# Tuning a minibinder against an Empedobacter NTF2 fold protein

The surface this binder covers has two parts: a helical patch rich in charged and polar side chains, and an exposed strand edge flanked by lysine-bearing loops. It belongs to an NTF2 fold domain-containing protein from Empedobacter. The 83-residue minibinder lays its third strand along that edge.

Target sequence: MNHIFLSLSFVFLLFNYSCGQDSKNRIALSKEAAEYQLKEVLANNKLHNIINSKDKIIKNQETLISVIEPILFDIYGKKNIEDQKPYGINDFGNYYVVNGTLDKNYIGGTFLIIIDKRNAQILKMTHGK

Starting binder: SDEDAPPPDEIVDLEVRIYDGDTVSIYGVTIPAGDIDALMAFLWNYATDHGVSFTVKHKNDKVRKALRKALKKAEEADAARKQ

Structure prediction before any mutation:
């Protein structure tokens, strides 16, 4: 008999009793408690951007693309945005400026997004025609 | 074939793409050069009315110059209507 298997089985049974098997057995904020958190932040601008990290939260281009593409795809269409690759990506310290591109034979609008690396705030998001 | 030469009288192999959500529609178009302004006005108004975007593609530099001029005309006409 393997003693490791018995130990894992015992621990598993304890967690099953404590955690449950569906989402209503999770400890989460009620909607009312979540609303209180929101109202507290909105009431005082000094509580904005309280981030438990000294570093920028968008640290590199891989994270940048992962943050912006879901938004761009949903609003402007996935095929449309993919057809504007490779993106122009410009790093200005605390900001990224990202633009779609078109081959020289094409005429049309491209996207532009400006995002603050420190808190992921979108400062501008547009698409030409 | 200098930069001041007009575009060809008939525009062949003009590609129009219309992007609508996850869908792209691709059209091969042949038009008289005199219809460039009307085409671009139609595309601009269609894109505005339906909340979609478009591209046009052509290999000829003079045709693309005419298309960009027509796009600017359509944009300016739309801006004037909204004032």

All structures and binding effects described here come from computational prediction, not from measurements at the bench. Each step mutates the working design, meaning the best binder so far, and is judged against it.

## Y19R/K57M

Binder Y19, on strand 1, rests against target K79, N80 and D83 and hydrogen-bonds to D83. Binder K57, on strand 3, lies against target N105 and Y106. What happens with arginine and methionine in their places?

The variant is expected to be a weaker binder. M57 keeps the lysine's contacts, and R19 forms a salt bridge with target D83. However, binder R17 loses its own bridge to D83, suggesting that the arginines compete, and binder V24 leaves target K79.

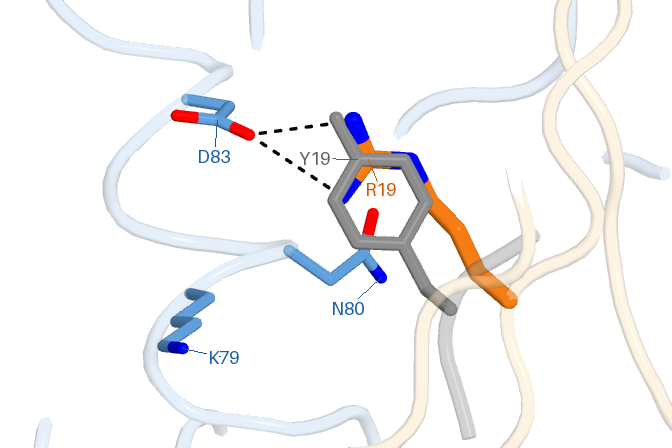
Y19R beside target K79, N80 and D83, with the old side chain gray, the new one orange and target residues blue. In every panel, a dashed line is a polar contact in that particular model; a bond that most other predictions lack is treated as absent in the text.

## Y19H/V56I

Can histidine take over Y19's contacts with the helical patch while V56, which pairs backbones with target I107 and leans on it, grows to isoleucine?

This pair is expected to reduce affinity. No reliable bound arrangement emerges, so the cause stays open, though histidine may be too short to stand in for tyrosine.

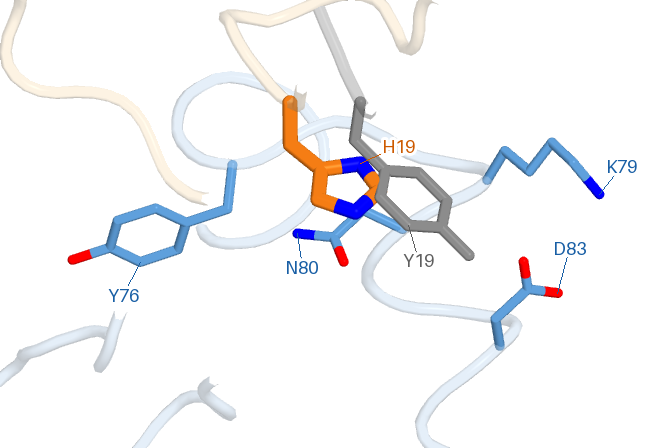
Y19H with target Y76, K79, N80 and D83.

## T55V/L71K

On binder strand 3, T55 touches target L102, while L71 on helix 2 only grazes target I107. What do valine and lysine do here?

Together they are expected to enhance affinity, and both enter the working design. V55 contacts target Y106 as well as L102. K71 lies against target I107 and hydrogen-bonds to the backbone of target K129. Trading threonine's hydroxyl for a methyl plausibly suits its greasy neighbors, but either mutation could be responsible.

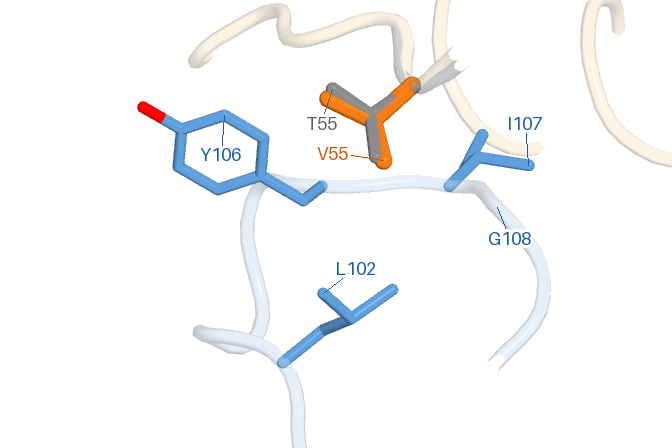
T55V among target L102, Y106, I107 and G108.

## S25T/S53T

Does an extra methyl matter at binder S25, on strand 2 with no lasting target contact, and S53, on strand 3 brushing target N80 and H127?

Predicted affinity is essentially unchanged, and the serines stay. T53 hydrogen-bonds to target N80 and meets H127, while T25 remains unengaged. Added contacts need not add up to a better design.

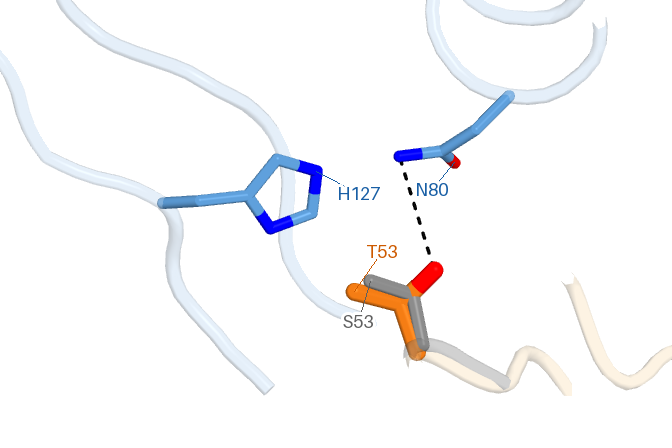
S53T near target N80 and H127.

## Y19L/K71A

Binder Y19 holds target D83 by a hydrogen bond, and K71 reaches target I107 and K129. How does the design fare with nonpolar leucine and alanine instead?

It is expected to be a much weaker binder, and cannot be placed on the target with confidence. Neither new side chain can hydrogen-bond, which may loosen two parts of the interface at once.

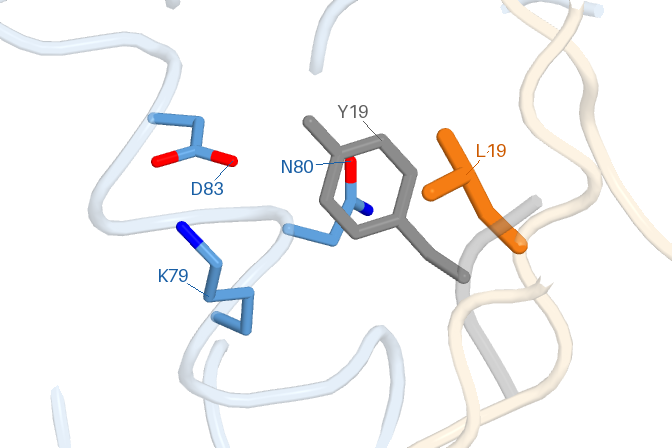
Y19L with target K79, N80 and D83.

## R64E/R68Y

On binder helix 2, R64 hydrogen-bonds to target N105 and the K104 backbone, but sits near that lysine's positive charge. Binder R68 leans on target I107. What if the first turns acidic and the second aromatic?

The change is expected to reduce affinity. E64 only skims target K104 and I107, and Y68 finds no stable partner. Arginine's reach and hydrogen bonds seem to be worth more than relief from charge repulsion.

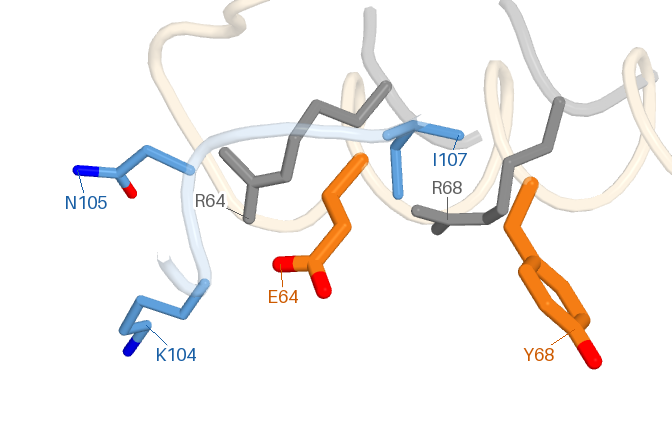
R64E/R68Y facing target K104, N105 and I107.

## V24I/R68E

Binder V24, on strand 2, contacts target K79, and R68 contacts target I107. What comes of enlarging the valine and reversing the arginine's charge?

A far weaker binder is expected. Both new residues keep the old partners, although binder V56 no longer nestles against target I107. That small change does little to explain so large a drop.

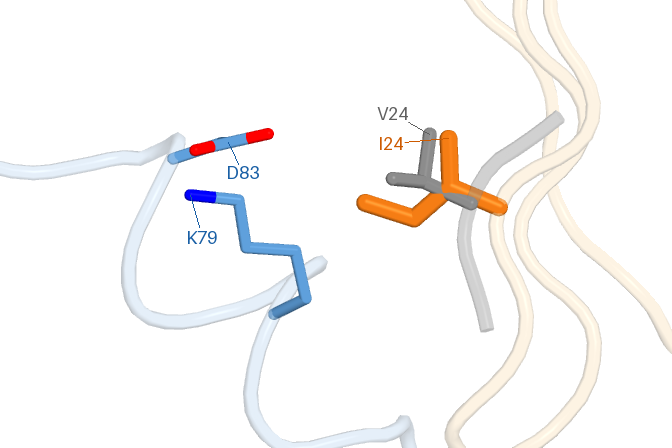
V24I beside target K79 and D83.

## A47K/K57Q

A47, on binder helix 1, lightly touches target K129, and binder K57 lines target N105 and Y106. How are lysine and glutamine received?

They are expected to reduce affinity sharply, leaving no dependable model of the complex. A lysine at 47 might crowd or repel target K129, though the loss of K57 could also matter.

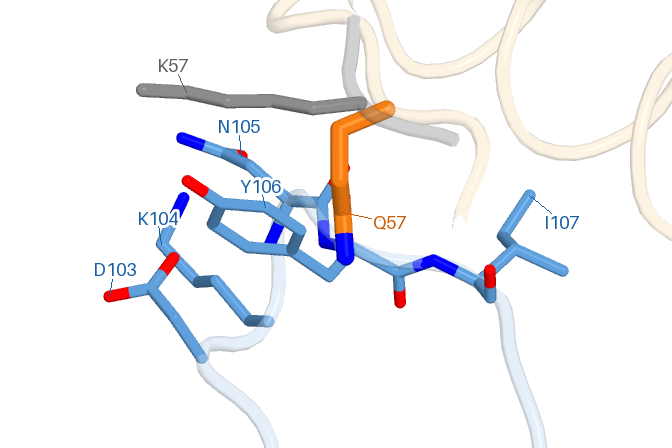
K57Q overlaid on the working design's pose, with target D103, K104, N105, Y106 and I107.

## Y19N/R64E

What if binder Y19, on the helical patch, shrinks to asparagine while R64, bonded to target K104 and N105, becomes glutamate?

The result is expected to be a much weaker binder, and its position on the target is uncertain. Probably it gives up hydrogen bonds and packing at both sites.

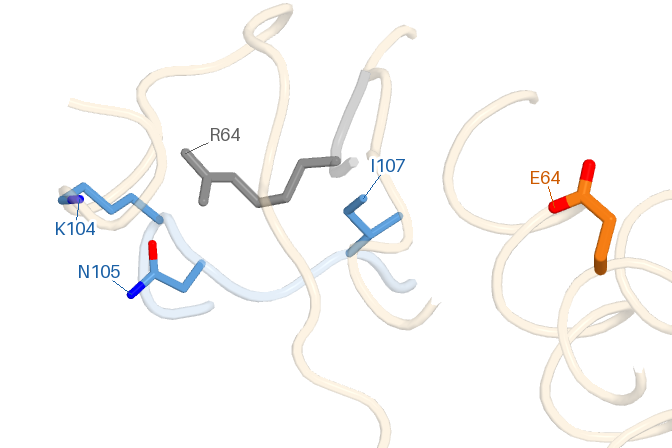
R64E overlaid on the working design's pose, with target K104, N105 and I107.

## G28A/V52A

Neither G28, on binder strand 2, nor V52, in the loop before strand 3, keeps in contact with the target. Do two alanines make a difference?

They do: this is expected to be a stronger binder, and it becomes the working design. A28 stays clear of the target and A52 just grazes target K129. Elsewhere, binder T48 and S53 settle against K129, and binder F54 gains a backbone hydrogen bond with target G109. Meanwhile, T48 loses its hydrogen bond to K129, and binder K71 loses its packing and hydrogen bond.

The benefit looks indirect, perhaps from a shift in how strand 3 sits, and cannot be assigned to either alanine alone.

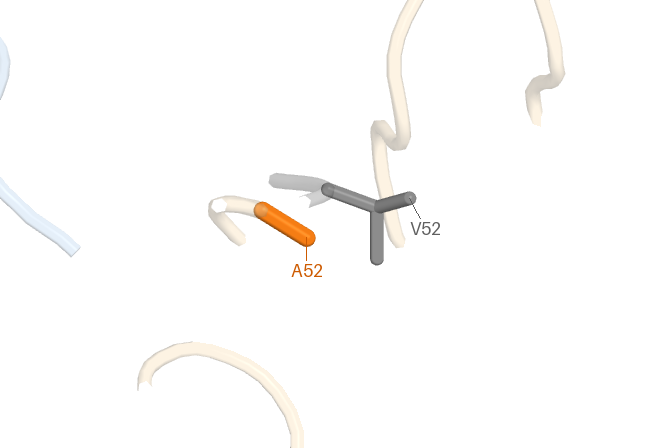
V52A, with no target residue near enough to draw.

## F54E/K57T

Binder F54, on strand 3, makes backbone hydrogen bonds with target G109 and K129 and presses against that lysine. Binder K57 flanks target N105 and Y106. Can glutamate and threonine fill these roles?

The pair is expected to reduce affinity greatly. Despite its negative charge, E54 forms no salt bridge with target K129 and merely brushes target I107, G108 and G109. T57 hydrogen-bonds to the target N105 backbone, but binder R17 loses its bridge to target D83. The phenyl ring may help hold the backbone in position for pairing.

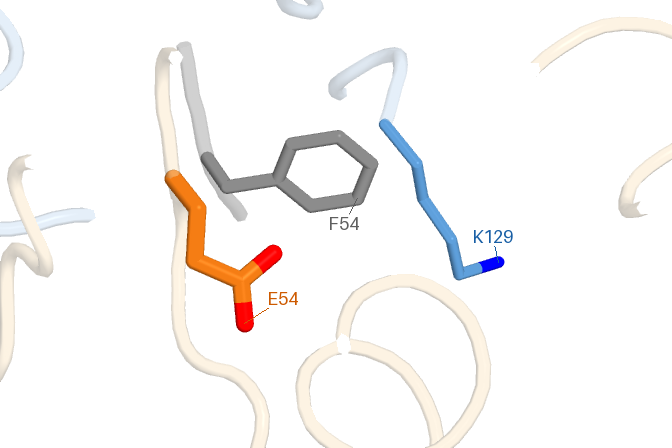
F54E beside target K129.

## D22S/F54A

What about trimming F54, the neighbor of target K129, to alanine, and putting serine at D22, a binder loop residue that skims target G77 and K78?

Here a weaker binder is expected. S22 makes no lasting contact, and A54 loses both backbone hydrogen bonds. Alanine has the same backbone groups, so this again suggests that the ring helps position the strand.

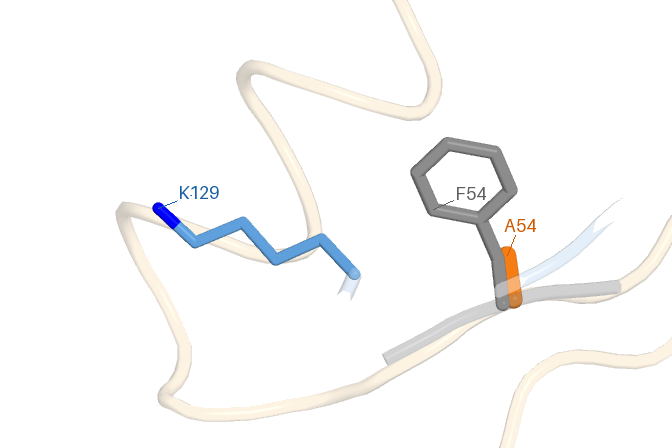
F54A beside target K129.

## E15H/V55I

On binder strand 1, E15 hydrogen-bonds to target Y106, while binder V55 now touches target L102, Y106 and G108. Do histidine and isoleucine shift the balance?

Affinity is expected to stay about level, so the working design stands. I55 keeps valine's partners, and H15 disengages. The hydrogen bond may be dispensable, or the larger isoleucine may offset its loss.

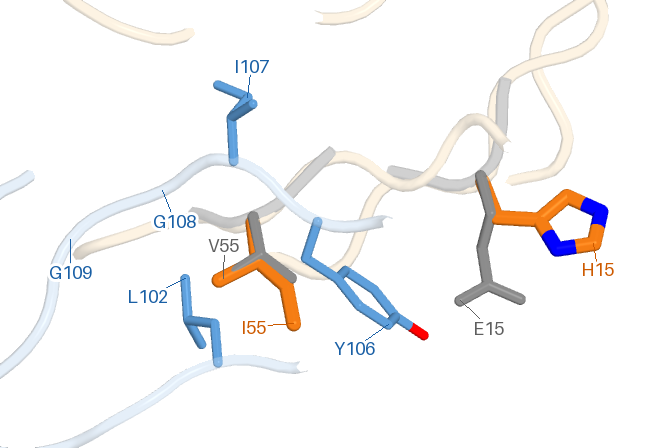
E15H/V55I with target L102, Y106, I107, G108 and G109.

## F54Q/R64K

Binder F54 pairs with target G109 and K129, and R64 spans target K104, N105 and I107. How do glutamine and lysine compare?

They are expected to make a far weaker binder. Q54 hydrogen-bonds to the backbone of target K129 and K64 to that of target K104, but the other contacts at both positions disappear. Positive charge alone apparently cannot reproduce arginine's network, although losing the ring may account for much of the drop.

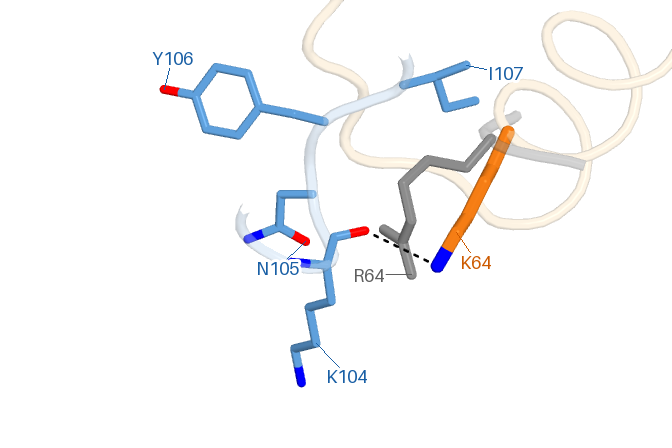
R64K with target K104, N105, Y106 and I107.

## E15I/W44Q

What follows when binder E15, bonded to target Y106, becomes isoleucine, and W44, lying against target K129 from helix 1, becomes glutamine?

These mutations are expected to reduce affinity steeply, and no trustworthy binding geometry emerges. Since E15H/V55I is tolerated, suspicion falls on losing tryptophan's broad ring, but isoleucine is not cleared.

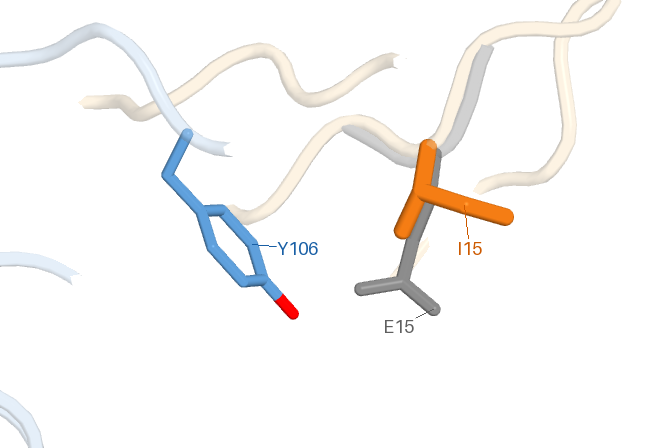
E15I overlaid on the working design's pose, with target Y106.

## Y19Q/K57N

Binder Y19 covers target K79, N80 and D83, and K57 covers target N105 and Y106. Can two amide side chains do the same work?

The variant is expected to be a much weaker binder. Q19 touches target Y76 and N80 but misses D83, while N57 retains only target Y106. Binder V24 and V56 also lose packing, so the smaller side chains may let the wider interface slacken.

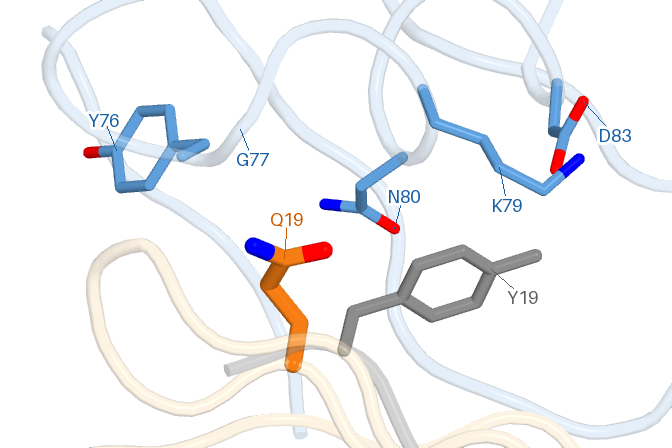
Y19Q with target Y76, G77, K79, N80 and D83.

## The final design: G28A/V52A/T55V/L71K

The best design combines T55V/L71K with G28A/V52A. It is expected to be a far stronger binder than the starting design, and its interface is predicted with confidence.

Final binder: SDEDAPPPDEIVDLEVRIYDGDTVSIYAVTIPAGDIDALMAFLWNYATDHGASFVVKHKNDKVRKALRKAKKKAEEADAARKQ

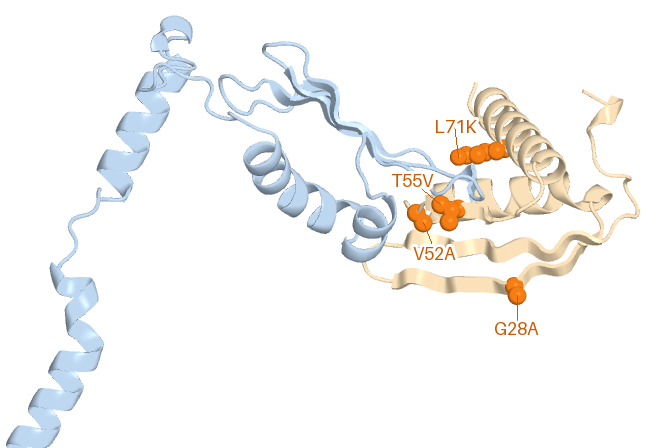
The final complex, with the target pale blue, the binder pale orange and side chains that differ from the start as orange spheres.

## What this target wants

The predictions favor a binder whose backbone at positions 54, 56 and 58 pairs with target G109, I107 and N105. Along that strand they favor phenylalanine at 54, a branched hydrophobic residue at 55 facing target L102 and Y106, and a long side chain such as lysine at 57.

Around it, the favored design sets binder Y19 and R17 against target D83, W44 and a small A47 beside target K129, and arginines at 64 and 68 over target I107. Alanines at 28 and 52 may help indirectly.

Because mutations come in pairs, each single-position preference is an inference. Still, the predictions argue against replacing the binder's aromatics at 19, 44 and 54, shortening 57, adding lysine at 47, or placing glutamate at 54, 64 or 68, even where a target lysine lies nearby.